User: A phenylalanine sits just past a helix in the binding site of my target, a DcrB-related protein from Pectobacteriaceae.

The target sequence is: MSGYIDRQLDLMTQHFKGWKTQAREAIWLGNNILEGESLQASYIRDGQRIWQQQAVFALDSVQILVFTLSKTAAPSAADESRFNALLGSFTFNQ

My starting nanobody is: QVQLVESGGGLVQAGGSLRLSCAASGFTIINADSYWYRQAPGKEREWVAAIVVFLGTIEYADSVKGRFTISRDNAKNTVYLQMNSLKPEDTAVYYCYVESGREYWGQGTQVTVSA

A model of the two together, with the target as the first chain:
Amino acid sequence: MSGYIDRQLDLMTQHFKGWKTQAREAIWLGNNILEGESLQASYIRDGQRIWQQQAVFALDSVQILVFTLSKTAAPSAADESRFNALLGSFTFNQ
Amino acid sequence: QVQLVESGGGLVQAGGSLRLSCAASGFTIINADSYWYRQAPGKEREWVAAIVVFLGTIEYADSVKGRFTISRDNAKNTVYLQMNSLKPEDTAVYYCYVESGREYWGQGTQVTVSA
């Protein structure tokens, strides 16, 4: 996991117009089920800035789980709270 | 054992079409980021297209927008690059790159577009 996000950010910087990483923090999936990282970033697509919130978790050595929210406006505090609440409600069934 | 196998390259006349395949085994591509790159003789490798799970989007290099389409077939665990309206400048070795926490590269497949 530790290198995955770094590699993706490097690729985004190289390939996507106007890529900016605004924030990167540790975060938990569910009630302390998995620790991962959350990311806030943006880039330009077809003349419009697209804003991203991601949370990334390693399921095992070859699999990852990614949650993504995309908007055409910078995430508000309410957007961030809703995203974090969604992550905190996650459970594995069966 | 993880493996990426590219196929579908060949010789085609300008204006023609080809579909490249990148078949994955040993992991599922549903949660993986899939990229196509190409490298022409004497030039640096350049990015062509991607399915970016990290961003929830599909993106293309400007030089191929509207002509190339990246897609995947989850049942066959395969990534495709549909190349239409091919030009001589599209001549290159095309590489599949897949990232799922580990980096995987294919061996490349040659595409040659004659004038």
């Amino acid at each position: 996991m530790s290198g995955y996000i770094d590699r993706q950010l490097d690729l985004m910087t190289q390939h996507f117009k106007g890529w900016k990483t605004q924030a990167r923090e540790a975060i938990w999936l569910g009630n302390n089920i998995l620790e991962g990282e959350s990311l806030q970033a943006s880039y330009i697509r077809d003349g419009q800035r697209i804003w991203q919130q991601q949370a990334v978790f390693a399921l095992d050595s070859v699999q990852i789980l990614v949650f993504t929210l995309s908007k055409t406006a910078a995430p508000s505090a309410a957007d961030e709270s809703r995203f974090n609440a969604l992550l905190g409600s996650f459970t594995f069934n069966q | 054992q993880v493996q990426l196998v590219e196929s579908g390259g060949g010789l085609v006349q300008a204006g023609g079409s080809l579909r490249l395949s990148c078949a994955a085994s040993g992991f599922t591509i549903i949660n993986a980021d899939s990229y196509w790159y190409r490298q022409a003789p004497g030039k640096e490798r350049e990015w062509v297209a991607a399915i970016v799970v990290f961003l929830g989007t599909i993106e293309y290099a400007d030089s191929v927008k509207g002509r190339f389409t990246i897609s995947r077939d989850n049942a066959k665990n395969t990534v495709y690059l549909q190349m239409n309206s091919l030009k001589p400048e599209d001549t290159a070795v095309y590489y599949c790159y897949v990232e799922s926490g580990r980096e995987y590269w294919g061996q490349g497949t040659q595409v040659t577009v004659s004038a």

How do replacements in the nanobody affect the interface?

Advisor: The structures and outcomes here are model predictions, plausible but untested. Each variant is compared with the baseline, the best design so far. Numbering is sequential along each chain, with no antibody scheme.

User: Take F54I, T57V, E59D and S100N. In CDR2, Phe54 lies against the target's helix and strands, Thr57 hydrogen-bonds to target Arg45, and Glu59 forms a salt bridge with it. In CDR3, Ser100 bonds to the backbone of target Val62.

Advisor: The modelled interaction gets far weaker. No reliable pose emerges, so the cause stays open.

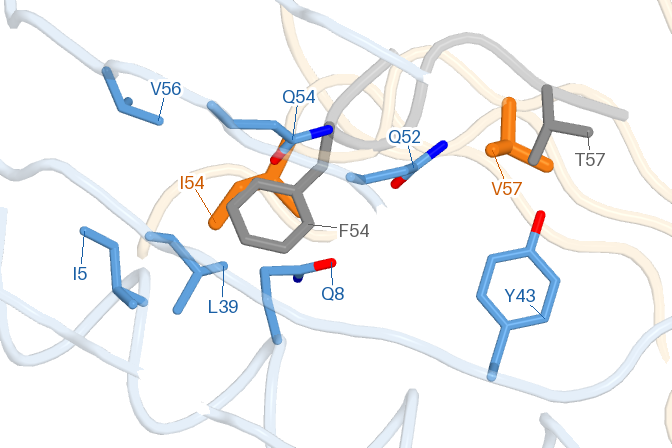
F54I and T57V near target Gln8, Tyr43 and Val56, with old side chains gray, new ones orange and target residues blue. Dashes in these pictures mark polar contacts in a single prediction; some don't hold up in repeat predictions, and the text doesn't count them.

User: What about T28V, F54R, Y97W and R102K? Besides Phe54, this changes Thr28, which has no steady contact, Tyr97, which grazes target Leu11, and Arg102, which rests on target Val62.

Advisor: This variant is much less likely to bind, by the model, and has no dependable pose. Burying arginine's charge near target Leu39 and Val56 could be costly.

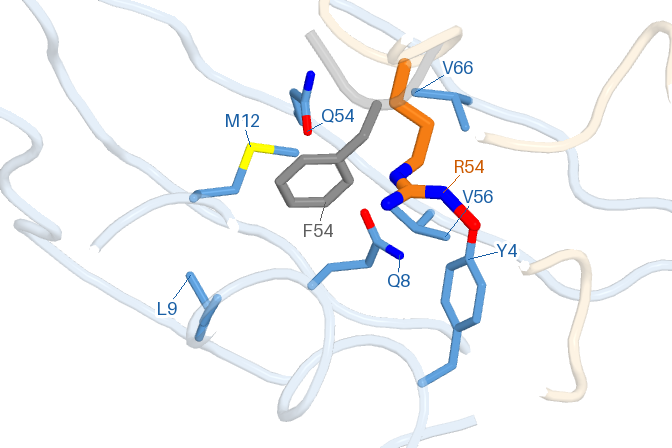
F54R near target Tyr4, Gln8 and Val56.

User: And E59M with S100K? Glu59 touches target Phe16, Tyr43 and Arg45, while Ser100 bonds to the target's backbone.

Advisor: The pair is predicted to diminish binding sharply. The model cannot place the nanobody confidently, leaving no contacts to explain why.

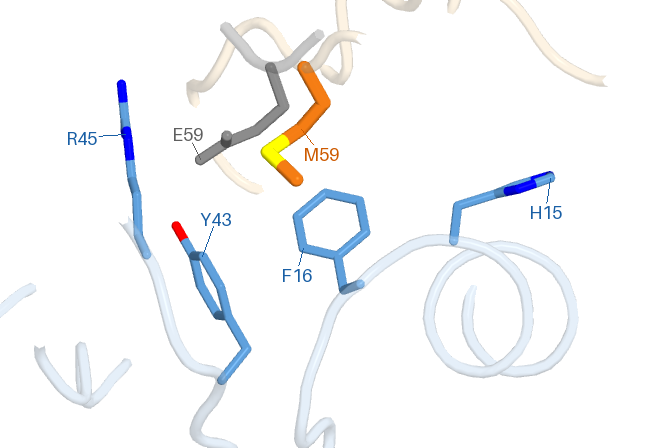
E59M near target Phe16, Tyr43 and Arg45.

User: How about E99L and S100T in CDR3? Glu99 leans on target Tyr4 and pairs with target Arg7, and Ser100 has its bond to Val62.

Advisor: The modelled interaction gets stronger, making this the baseline. Leu99 nestles against target Tyr4, Arg7 and Gln8. Thr100 keeps the backbone bond and adds side-chain contact with Val62. The extra nonpolar contact probably outweighs the lost salt bridge, though either replacement could be responsible.

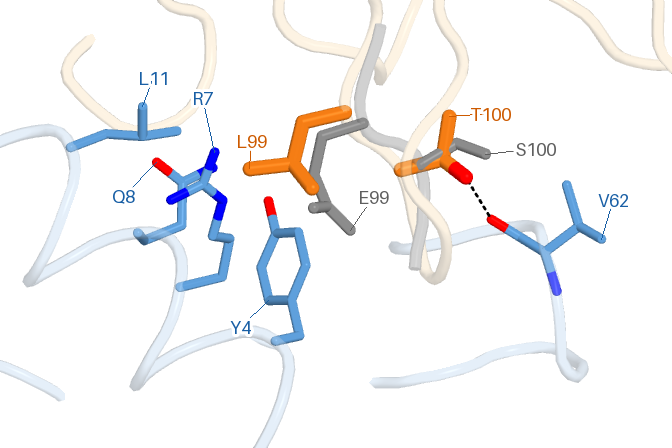
E99L and S100T near target Tyr4, Arg7, Gln8 and Val62.

User: Consider Y35N, F54T, T57R and R102Y. Tyr35 in CDR1 touches target Leu11 and His15, Phe54 spans helix and strands, Thr57 bonds to target Arg45, and Arg102 meets target Ser61 and Val62.

Advisor: Binding becomes far less likely, by the model, with no trustworthy pose. Losing aromatic surface and placing arginine beside target Arg45 may both contribute.

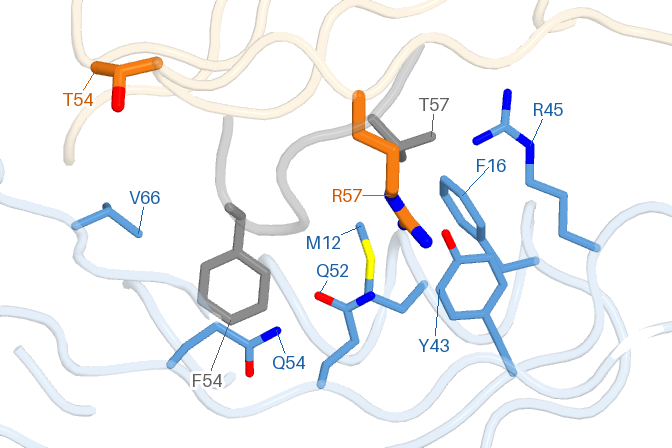
F54T and T57R, laid onto the earlier pose, near target Met12, Arg45 and Gln54.

User: What happens with F27T, D33S, F54I and Y104L? Phe27 and Tyr104 brush target Val62, Asp33 bonds to target Gln8, and Phe54 contacts target Tyr4, Gln8, Leu39, Gln54 and Val56.

Advisor: The modelled interaction gets much weaker. Ser33 keeps the bond, but Ile54 misses target Tyr4 and Gln54, and Thr27 and Leu104 make no lasting contact. These smaller side chains probably cover the site less well.

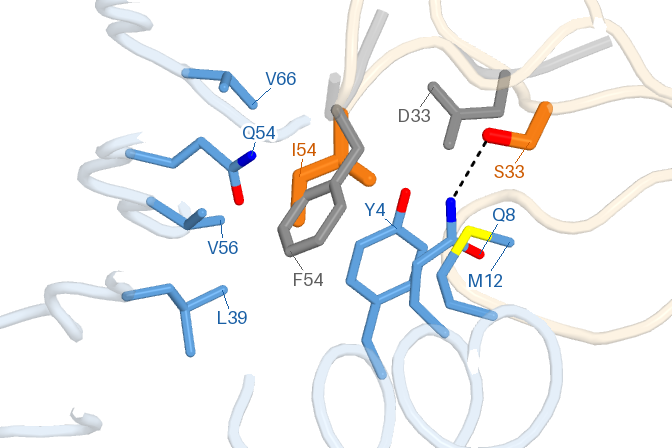
F54I and D33S near target Tyr4, Gln8 and Val56.

User: And F27Y, T28N, D33G and Y97E? Phe27 and Thr28 skim target Val62 and Gln63, while Asp33 and Tyr97 bond to target Gln8 and Arg7.

Advisor: These are predicted to diminish binding greatly. Without a convincing pose, the reason is unclear.

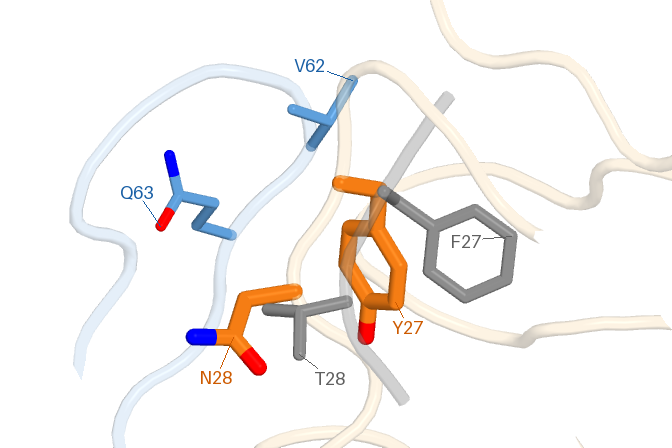
F27Y and T28N near target Val62 and Gln63.

User: Try T57I, E59L, L99F and G101K. Thr57 and Glu59 engage target Arg45, Leu99 sits on the helix, and Gly101 bonds backbone to backbone with target Val62.

Advisor: The variant is less likely to bind, by the model. Ile57 and Leu59 touch target Phe16, Phe99 reaches target Leu11, and Lys101 lies along the Val62 loop. The polar links to Arg45 disappear, and the new contacts may not compensate.

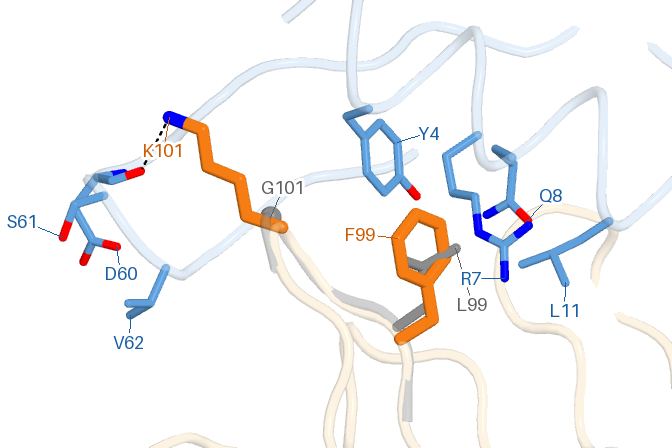
G101K and L99F near target Tyr4, Leu11, Asp60 and Val62.

User: What of Y35H, I58V, Y97D and T100Y? Tyr35 touches target Leu11 and His15, Ile58's backbone bonds to target Arg45, Tyr97 to target Arg7, and Thr100 to target Val62.

Advisor: Here the modelled interaction gets far weaker. His35 loses target His15, the bonds at 58 and 97 vanish, and Tyr100 shifts to target Gln63 and Ile64. Its bulk may displace CDR3.

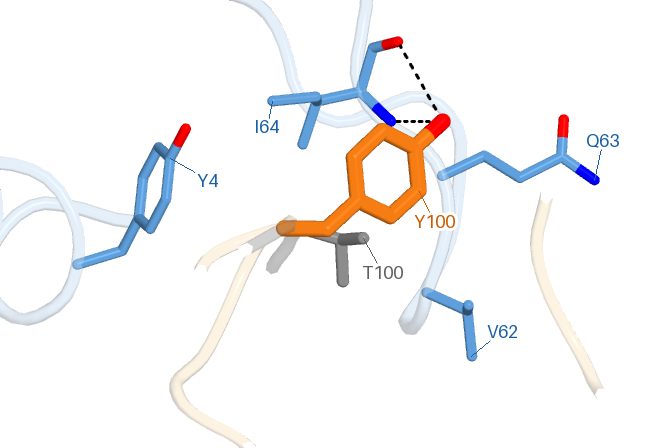
T100Y near target Val62, Gln63 and Ile64.

User: Take V52I, T57I, E59W and G101L. Val52 grazes target Met12 and Phe16, Thr57 and Glu59 hold target Arg45, and Gly101 offers only its backbone to target Val62.

Advisor: Together they are predicted to boost binding, and this becomes the baseline. Ile52, Ile57 and Trp59 gather around target Phe16, joined by framework Trp47. Leu101 keeps the backbone bond while fitting against target Tyr4, Ala58, Ser61, Val62 and Ile64. Covering both hydrophobic patches plausibly repays the lost polar links to Arg45, though the credit cannot be divided.

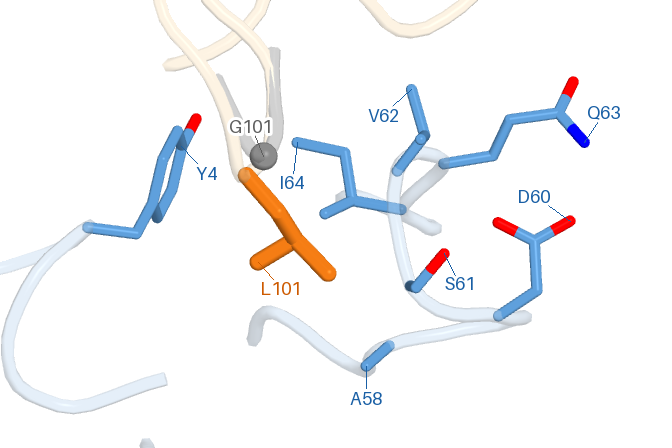
G101L near target Tyr4, Ala58, Val62 and Ile64.

User: How about I57V, I58L, L101Y and Y104D? Ile57 touches target Phe16 and Arg45, Ile58 bonds to Arg45, Leu101 fills its patch, and Tyr104 rests on target Val62.

Advisor: The modelled interaction gets weaker. Leu58 keeps its bond, but Val57 loses Arg45 and Asp104 loses Val62. Tyr101 retains only target Ser61 and Val62, suggesting that its ring fits less well than leucine.

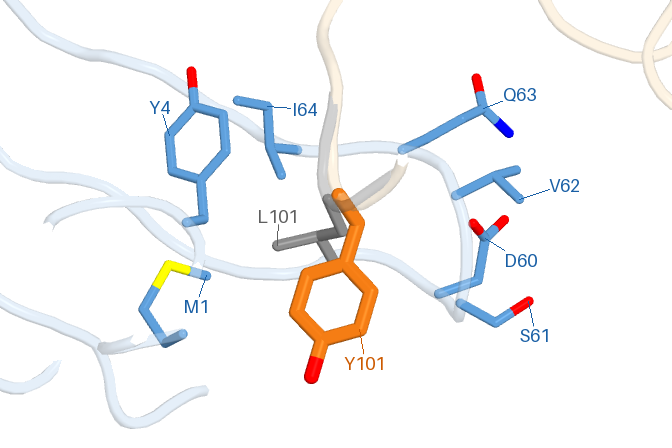
L101Y near target Tyr4, Ser61, Val62 and Ile64.

User: And F54H, I57E, Y97Q and L101K? Phe54's contacts include target Leu39 and Val56, Ile57 covers target Phe16, Tyr97 bonds to target Arg7, and Leu101 reaches target Tyr4 and Ile64.

Advisor: By the model, binding is far less likely. His54 bonds to target Tyr4 and Gln8, and Glu57 pairs with target Arg45, but each of the contacts you list fades or disappears. The new polar bonds apparently cannot make up for the lost packing.

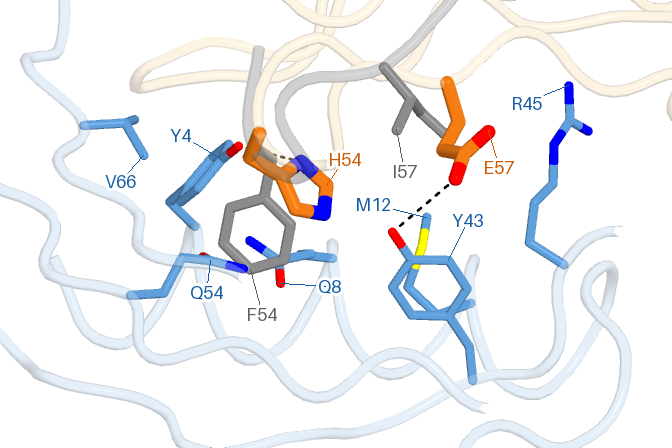
F54H and I57E near target Tyr4, Gln8, Tyr43 and Arg45.

User: Consider V53D, L55G, I57L and L101T. Val53 touches target Val66, and Leu55 sits among target Met12, Phe16, Trp19, Tyr43 and Gln52. Ile57 and Leu101 cover their patches.

Advisor: The prediction is for greatly diminished binding. Asp53 bonds to target Thr68, Leu57 moves to Tyr43, and Thr101 holds only target Ser61 and Ile64. Gly55 makes no steady contact, probably leaving a hydrophobic pocket empty.

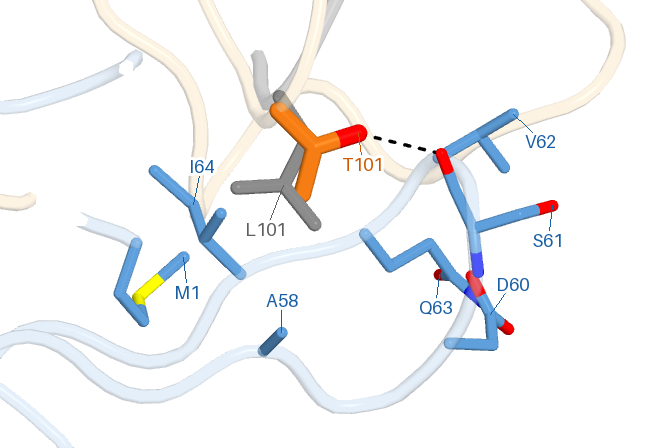
L101T near target Ser61, Val62 and Ile64.

User: What about Y35W and F54I? Tyr35 only skims the helix, while Phe54 contacts target Gln8, Met12, Leu39, Gln54 and Val56.

Advisor: This pair is less likely to bind, by the model. Trp35 gains contact with target Leu11, Met12 and His15, but Ile54 loses Met12 and Leu39, and the nanobody's Trp47 leaves Leu11 and Phe16. Isoleucine may underfill the space, or the new tryptophan may crowd Trp47.

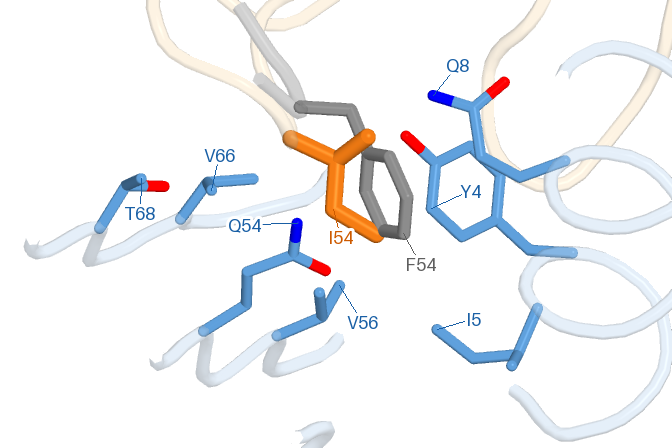
F54I near target Gln8, Gln54 and Val56.

User: Suppose we make I57S, W59E, T100S and L101G. Ile57 and Trp59 flank target Phe16, while Thr100 and Leu101 grip the target's Val62 loop.

Advisor: The modelled interaction gets weaker. Glu59 restores the salt bridge to target Arg45, and both CDR3 bonds to Val62 survive. Side-chain packing at 57, 100 and 101 largely disappears, which suggests that it matters beyond those bonds.

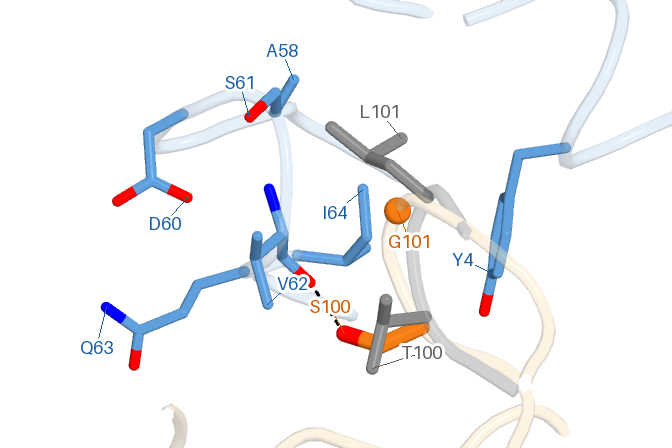
L101G and T100S near target Tyr4, Val62 and Ile64.

User: And F27V, D33E, L55D and Y104F? Phe27 and Tyr104 touch target Val62, Asp33 bonds to target Gln8, and Leu55 occupies the pocket by target Trp19.

Advisor: They are predicted to diminish binding. Val27, Glu33 and Phe104 preserve their contacts, but Asp55 leaves the pocket and only grazes target Thr68 and Ser70. A carboxylate probably suits that nonpolar hollow poorly.

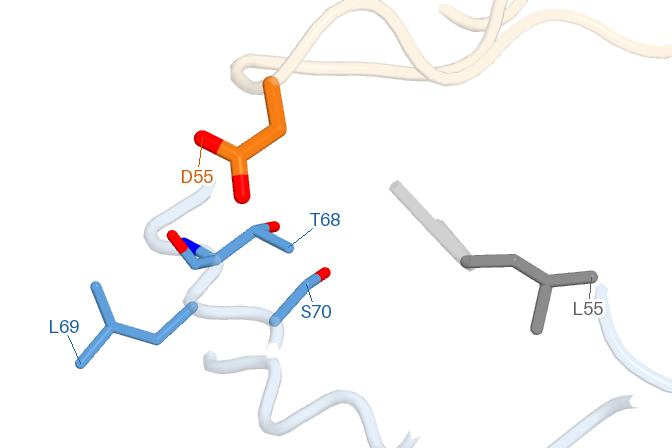
L55D, with the old binder laid onto the new pose, near target Thr68 and Ser70.

User: Take I52T, F54Y, L101P and R102I. Ile52 touches target Phe16, Phe54 spans helix and strands, Leu101 bonds to target Val62, and Arg102 skims that loop.

Advisor: The modelled interaction gets much weaker. Tyr54 keeps the ring's packing and Ile102 still skims the loop, but Thr52 loses Phe16. Pro101 has no amide hydrogen, which likely explains its lost backbone bond.

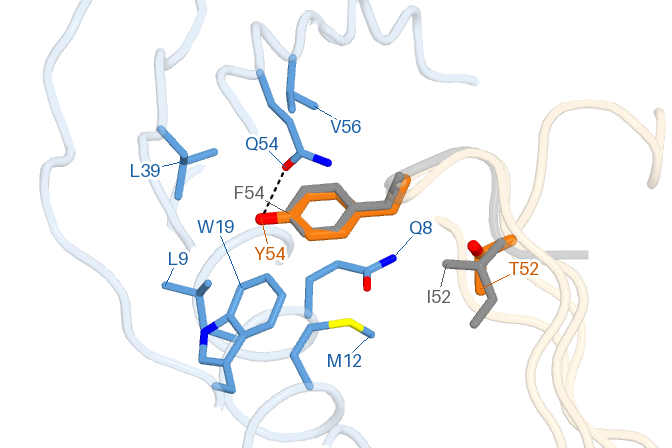
F54Y and I52T near target Met12, Leu39 and Gln54.

User: Which design comes out best, and what does this target want?

Advisor: The best carries V52I, T57I, E59W, E99L, S100T and G101L. By the model, it is far more likely to bind than the start, with a moderately confident interface.

Its sequence is: QVQLVESGGGLVQAGGSLRLSCAASGFTIINADSYWYRQAPGKEREWVAAIIVFLGIIWYADSVKGRFTISRDNAKNTVYLQMNSLKPEDTAVYYCYVLTLREYWGQGTQVTVSA

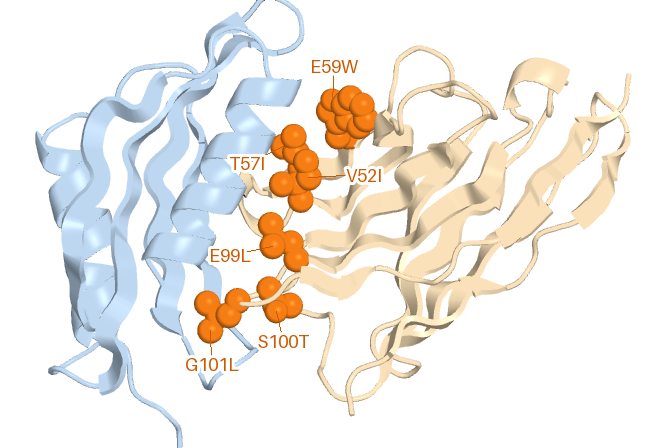
The final complex, with the target pale blue, the binder pale orange and changed side chains as orange spheres.

The predictions favor well-fitted hydrophobic side chains, although replacements always come in groups, so individual roles are inferred. In CDR2, they favor Phe54 between the target's helix and strands, Leu55 in the pocket by target Trp19, and Ile52, Ile57 and Trp59 around target Phe16. In CDR3, they favor Leu99 against the helix, with Thr100 and Leu101 combining packing and backbone bonds at target Val62. The nanobody's Asp33, Tyr97 and Glu103 supply polar links to target Gln8 and Arg7.

The predictions argue against charged or small side chains at 54, 55 and 101, rings at 100 or 101, and trading packing for a salt bridge to target Arg45.